The target is a bacterial DUF4037 domain-containing protein, possibly a single domain of it.

Target sequence: MKNFRLLTGNLPSYDKQILKALNRGDLVSVNHRISAFIESYFDIIFAVNELTHPGEKRMIDYAKEHAKFLPKDFEENMNELLSSIGSNINDVENNLKTIIKNLEDII

Starting minibinder sequence: SARRLMRIAIAQARGLLKHRDDPEGRERAGILLQAARLAARKRLRARGFPDEALAALMEEFRSDYRELWREVFGEDPPD

Modelled complex:
């Protein structure tokens, strides 16, 4: 019964790394770490939906077309996170918390 | 099905590890393996199977799952 603690500790480690980079003003590192977070997010979605990963193509559109189990507000959450990189960097932490919670609900 | 989910997750995690000098691939594989086990458990529970069914499923994938876990974390999985 104790095995779930690893999920709750591991996916948020990207958000802790992102927050550290934000705190020191390292925007290049923030961008890199958000990209890694997004890749891991989609890896999980495709596996949970029993889909082979499509690779480089339009991952949002592919998930919308083929996935049966999507996080609540999936597309809105992704669009909001991506736009916050360019305009609302201080909202990144809250966006990540919402995204992680909504993902955990479909696991 | 929970079995198919595990099969796909293991294959995807193995693909992430094929570039052994890629620490992000290793971290993604670890997160994926952990999420997949939990998702398989949730699916078995939703169908009324007891937790022993998860143990049986993990035993079916024991060799591949344990091998991948060791590559990612350098230790045996908590099972």
């Amino acid at each position: 019964m104790k095995n779930f603690r690893l999920l709750t500790g591991n996916l948020p480690s990207y958000d802790k790394q992102i927050l550290k980079a934000l705190n020191r003003g390292d925007l290049v590192s923030v961008n890199h770490r958000i990209s890694a977070f997004i890749e891991s997010y989609f890896d999980i979605i495709f596996a949970v939906n029993e889909l082979t990963h499509p690779g480089e193509k339009r991952m949002i559109d592919y998930a919308k077309e083929h996935a049966k189990f999507l996080p609540k507000d999936f597309e809105e959450n992704m669009n909001e996170l991506l736009s916050s990189i360019g305009s609302n960097i201080n909202d990144v932490e809250n966006n990540l918390k919402t995204i992680i919670k909504n993902l955990e609900d479909i696991i | 099905s929970a079995r198919r989910l595990m099969r796909i997750a293991i294959a995807q995690a193995r693909g992430l590890l094929k570039h052994r000098d890629d620490p992000e691939g290793r971290e993604r594989a670890g997160i994926l393996l952990q999420a997949a086990r939990l998702a398989a458990r949730k699916r078995l529970r939703a169908r009324g199977f007891p937790d022993e069914a998860l143990a049986a499923l993990m035993e079916e994938f024991r060799s591949d799952y344990r091998e991948l876990w060791r590559e990612v974390f350098g230790e045996d999985p908590p099972d």

Everything said here about structures and binding comes from computed predictions, not from measurements.

Q: Arg43, in the binder's second helix, forms a salt bridge with target Glu50 and a hydrogen bond to the backbone of target Val48. What happens with tyrosine in place of Arg43?

A: Predicted affinity decreases sharply. The tyrosine only grazes Glu50, and both polar interactions are gone. A neutral ring cannot pair with a carboxylate as arginine does, which probably explains the loss. The starting design remains the parent sequence, the best so far, against which each mutation is judged.

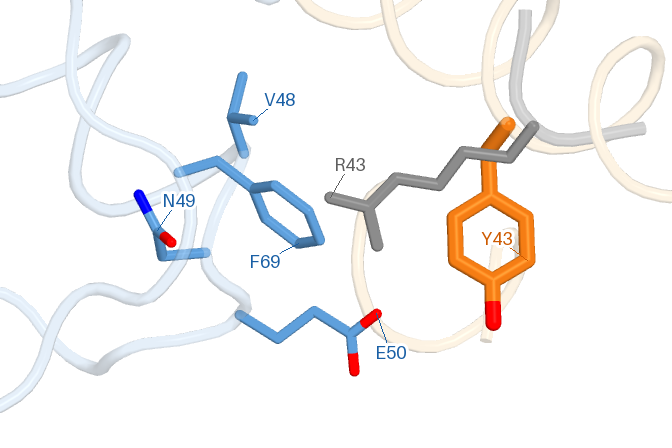
Tyrosine in place of Arg43 near target Val48 and Glu50, with the old side chain gray, the new one orange and the target's residues blue. These views use one predicted model apiece and draw its polar contacts as dashes; a bond that most other predictions lack is treated as absent in the text.

Q: Binder Arg28, also in the second helix, lies against target Glu39 and forms salt bridges with it and with target Asp43. How does methionine in place of Arg28 fare?

A: This mutation is predicted to impair binding severely, and the binder can no longer be placed on the target with confidence. Methionine is long and flexible but uncharged, so it likely leaves the acidic pair without a suitable partner.

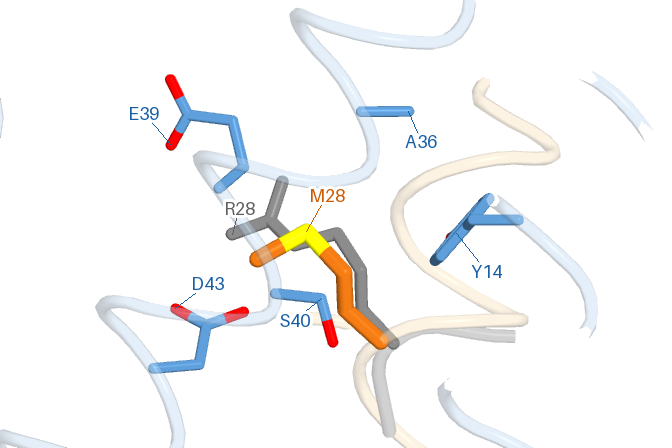
Methionine in place of Arg28, overlaid on the parent's pose, with target Glu39 and Asp43.

Q: Leu16, in the binder's first helix, makes only glancing contact with target Asp43. What does phenylalanine in place of Leu16 do?

A: Predicted affinity decreases greatly, and no reliable binding arrangement emerges. So faint a contact does not explain the result, though the rigid ring might crowd the acidic patch or disturb the binder's own fold.

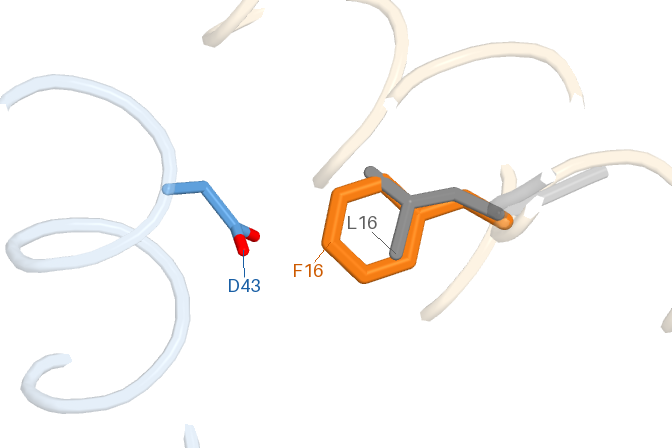
Phenylalanine in place of Leu16, overlaid on the parent's pose, beside target Asp43.

Q: Ala35, in the binder's second helix, rests on target Ile44. What follows from glycine in place of Ala35?

A: The change is predicted to impair binding badly, leaving the binder's position uncertain. Glycine removes the methyl group that meets Ile44 and also tends to destabilize helices. Either effect could be responsible.

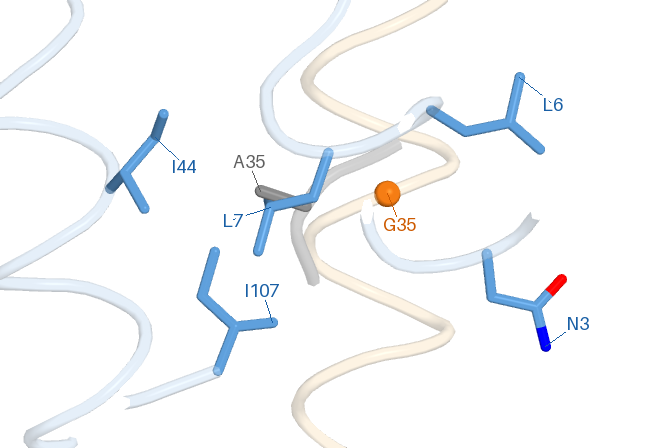
Glycine in place of Ala35, with target Leu6, Leu7, Ile44 and Ile107.

Q: The next trial stays at this contact with target Ile44. What about glutamine in place of the binder's Ala35?

A: Again predicted affinity decreases steeply, with no dependable model of the complex. Glutamine suits helices well, but brings bulk and a polar amide to a hydrophobic surface. Together with glycine, this suggests a snug site that needs a small nonpolar side chain.

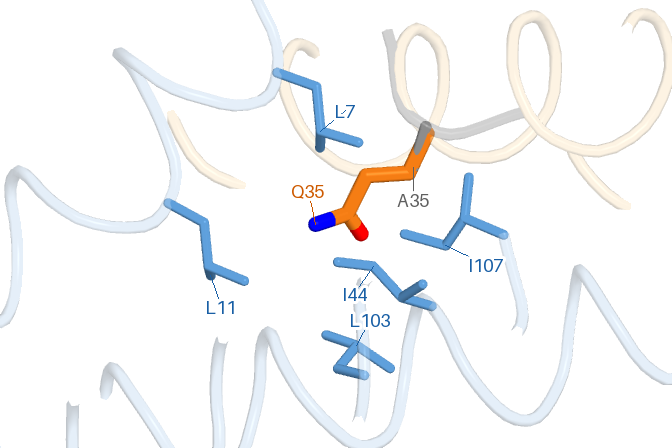
Glutamine in place of Ala35, overlaid on the parent's pose, with target Leu7, Leu11, Ile44 and Ile107.

Q: Ile31, in the binder's second helix, sits against target Asn10, Leu11 and Tyr14. What is the effect of glutamine in place of Ile31?

A: There is a large decrease in predicted affinity. The binder shifts, Gln31 finds no lasting partner, and binder Gln12 loses its contact with target His53. A hydrophobic side chain here probably helps seat the whole binder, and an amide that favors water is a poor substitute.

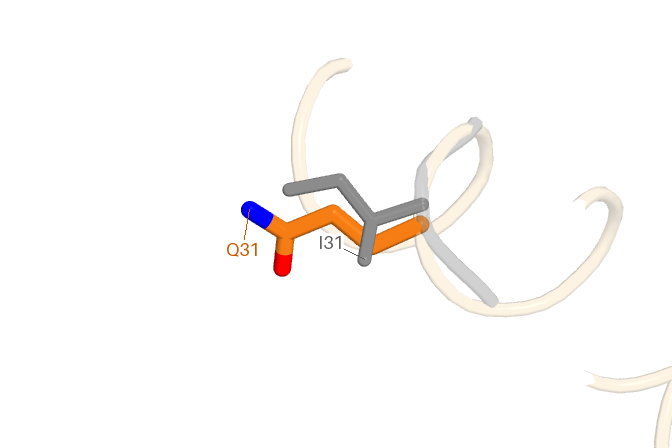
Glutamine in place of Ile31, with the parent binder overlaid on the variant's pose and no target residue close enough to draw.

Q: Gln12, in the binder's first helix, hydrogen-bonds to target Asp43 and leans on target His53. How does tyrosine in place of Gln12 compare?

A: Tyrosine is predicted to impair binding substantially. The binder moves, and the new side chain contacts target Phe46, Ala47, Thr52 and His53, with hydrogen bonds to the backbone of Leu51 and His53. The bond to Asp43 is lost, however, and accommodating the ring may compromise the fit elsewhere. A residue can gain contacts while the design as a whole suffers.

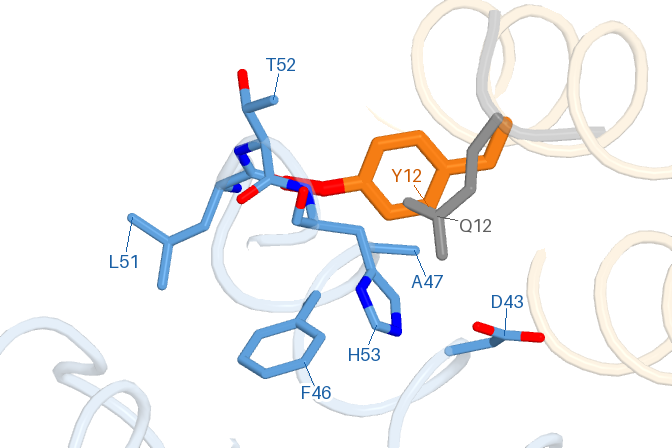
Tyrosine in place of Gln12, with target Asp43, Phe46, Ala47, Leu51, Thr52 and His53.

Q: Binder Arg28 bridges target Glu39 and Asp43. What happens with asparagine in place of Arg28?

A: Predicted affinity decreases markedly, and the docking becomes unreliable. Asparagine can donate hydrogen bonds, but it is short and neutral, so polarity alone appears insufficient for these carboxylates.

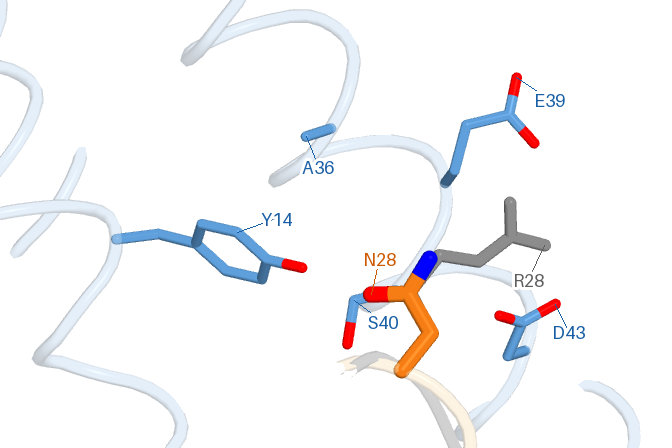
Asparagine in place of Arg28, overlaid on the parent's pose, with target Glu39 and Asp43.

Q: Facing the same target residues, Glu39 and Asp43, how does lysine in place of the binder's Arg28 perform?

A: Although it keeps the positive charge, lysine is predicted to impair binding severely, and no trustworthy placement is found. Shape therefore seems to matter too. Arginine's broad, flat guanidinium group can spread hydrogen bonds across neighboring carboxylates in a way that lysine's compact amino group may not match.

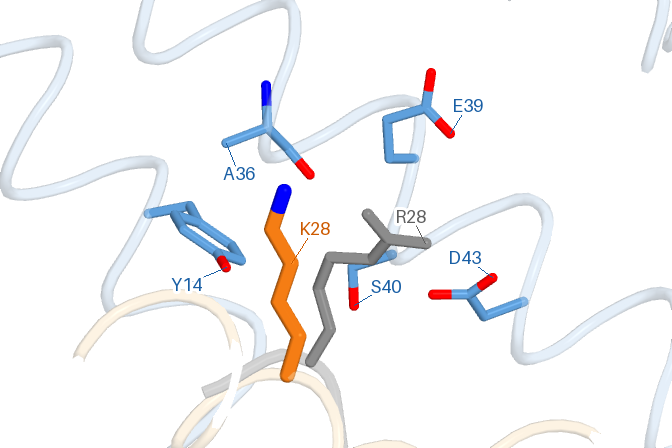
Lysine in place of Arg28, overlaid on the parent's pose, with target Glu39 and Asp43.

Q: What comes of glycine in place of the binder's Arg28, the partner of target Glu39 and Asp43?

A: A steep decrease in predicted affinity follows, and the binding geometry is left unresolved. Glycine offers no side chain for either salt bridge and may loosen the helix as well.

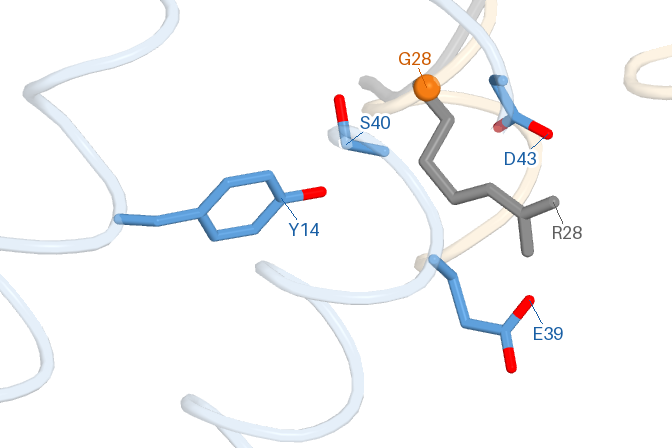
Glycine in place of Arg28, overlaid on the parent's pose, with target Glu39 and Asp43.

Q: Ala9, in the binder's first helix, just brushes target Ala47. What does arginine in place of Ala9 do?

A: It is predicted to impair binding heavily, with no convincing arrangement of the complex. The original contact is too light to account for this, but there may be little room for a long, charged side chain.

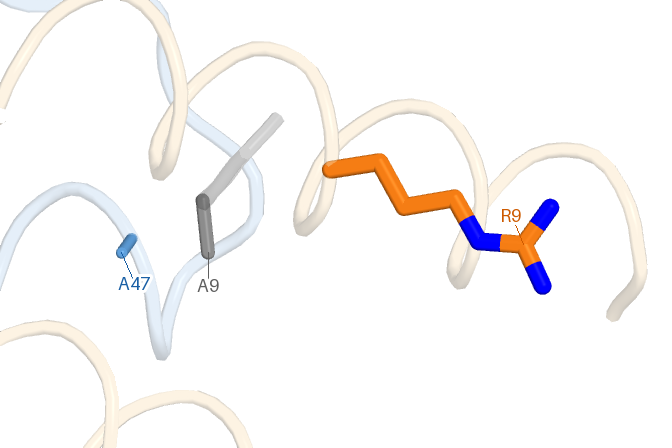
Arginine in place of Ala9, overlaid on the parent's pose, beside target Ala47.

Q: At that same light contact with target Ala47, what about glutamate in place of the binder's Ala9?

A: Here too predicted affinity decreases sharply and the binder's placement is doubtful. Since both charges fare badly, the likelier problem is added bulk, or the cost of burying a charge of either sign.

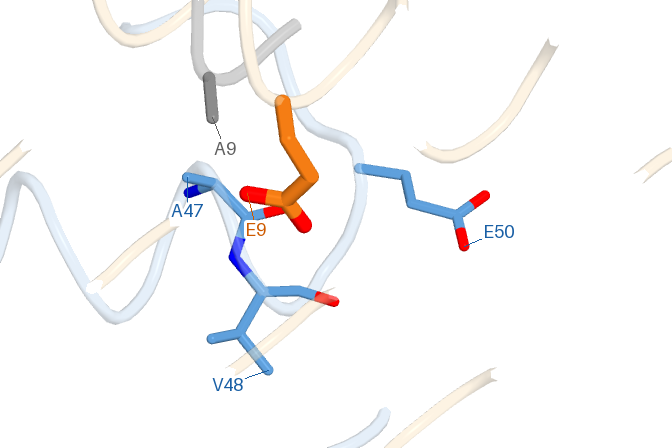
Glutamate in place of Ala9, overlaid on the parent's pose, with target Ala47, Val48 and Glu50.

Q: This trial returns to the salt bridges with target Glu39 and Asp43. How does histidine in place of the binder's Arg28 fare?

A: Histidine is predicted to impair binding greatly, and the model of the complex is unreliable. Its ring is flat and can form hydrogen bonds, but it has less reach and is mostly uncharged at neutral pH. The substitutions here collectively suggest that the site needs arginine's length, charge and geometry together.

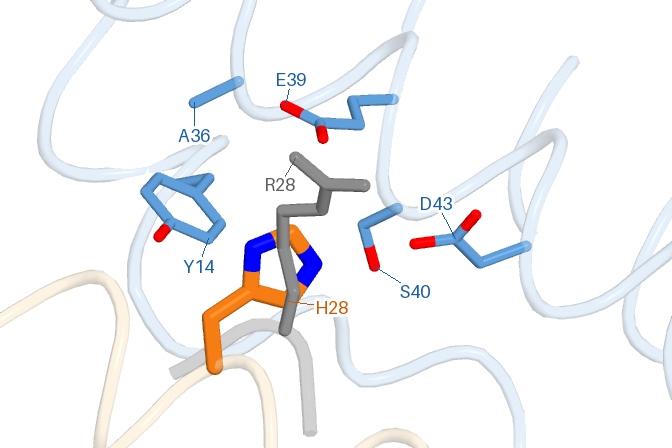
Histidine in place of Arg28, with target Tyr14, Glu39, Ser40 and Asp43.

Q: Phe49 lies in a binder loop and has no persistent contact with the target. What is the effect of glutamate in place of Phe49?

A: Predicted affinity increases, and this variant becomes the parent sequence. Glu49 does not engage the target consistently either, so the contacts do not explain the gain. A water-loving residue may suit the loop better, or the altered overall charge may help, but both ideas are speculative.

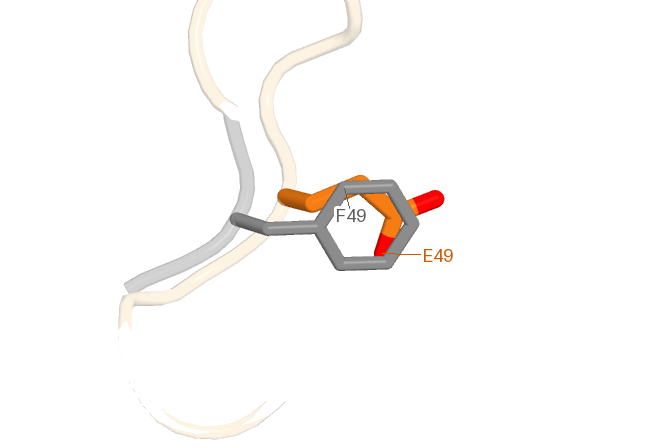
Glutamate in place of Phe49, with no target residue close enough to draw.

Q: In the parent sequence carrying Glu49, binder Ile31 is modelled against target Leu6, Leu7, Tyr14 and Ser40. What happens with valine in place of Ile31?

A: Valine is predicted to improve binding and joins Glu49 in the parent sequence. It keeps the contacts with Leu6, Tyr14 and Ser40 but gives up Leu7. Unlike glutamine, it remains hydrophobic and branched near the backbone, and being one carbon smaller than isoleucine may let the helix settle more comfortably.

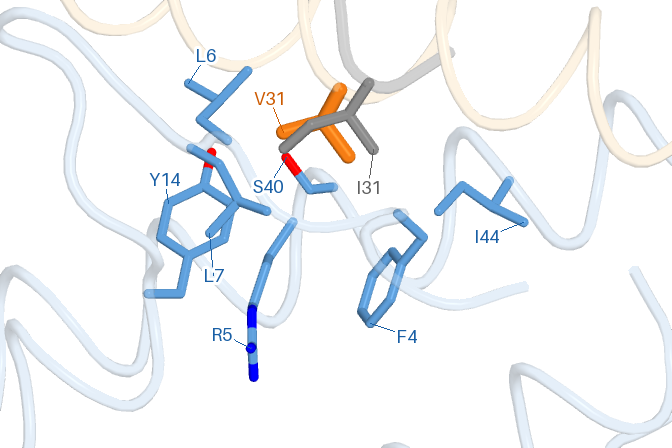
Valine in place of Ile31, with target Leu6, Leu7, Tyr14 and Ser40.

Q: Leu5, in the binder's first helix, nestles against target Val48. What follows from glutamate in place of Leu5?

A: Predicted affinity decreases drastically, and the binder has no well-defined position on the target. The mutation probably sacrifices a hydrophobic contact while putting negative charge near target Glu50. Leu5 stays.

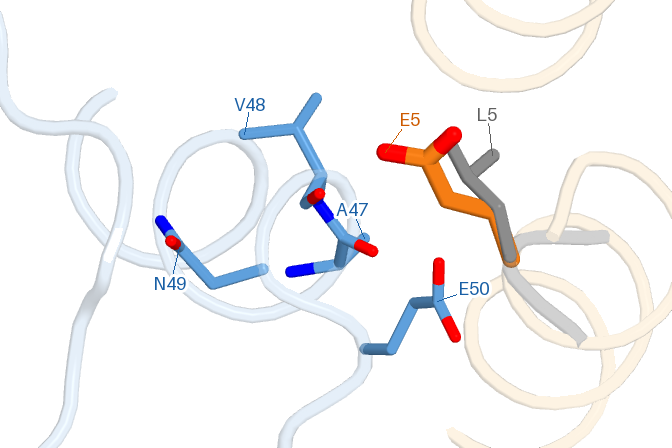
Glutamate in place of Leu5, overlaid on the parent's pose, with target Ala47, Val48 and Glu50.

The best design overall carries glutamate in place of Phe49 and valine in place of Ile31. Its interface is modelled with confidence, and its predicted affinity is higher than that of the starting design.

Final sequence: SARRLMRIAIAQARGLLKHRDDPEGRERAGVLLQAARLAARKRLRARGEPDEALAALMEEFRSDYRELWREVFGEDPPD

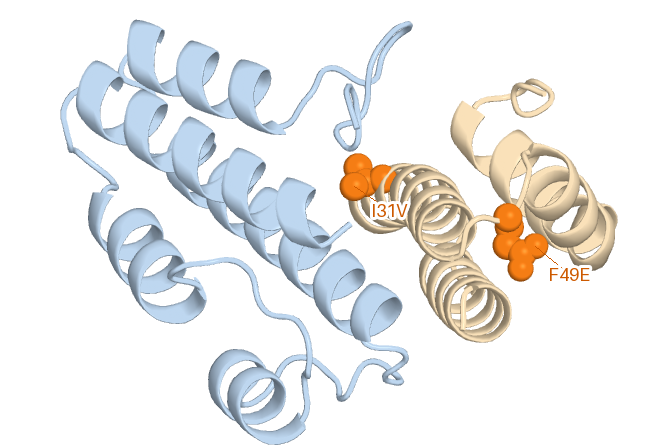
The final complex, with the target pale blue, the binder pale orange and the side chains that differ from the start as orange spheres.

For this target, the predictions favor a binder that meets acidic patches with arginine. Binder Arg28 pairs with target Glu39 and Asp43, while binder Arg43 engages target Glu50 and the Val48 backbone. Binder Gln12 adds a hydrogen bond to target Asp43. Other modelled contacts, not tested by mutation, include binder Arg4 and Ile8 at target Glu50, binder Glu27 at target Gln17 and Arg33, and binder Ala39 and Lys42 at target Ile107.

Alongside these, the predictions favor nonpolar side chains of the right size: binder Leu5 on target Val48, binder Ala35 on target Ile44, and binder Val31 against target Leu6, Tyr14 and Ser40. Away from the interface, they prefer glutamate to phenylalanine at binder position 49.

On the binder, they argue against replacing Arg28, even with lysine, and against aromatic rings at positions 12, 16 and 43. They also disfavor long charged side chains at position 9, glycine at position 35, and polar or charged residues at the hydrophobic contacts made by positions 5, 31 and 35.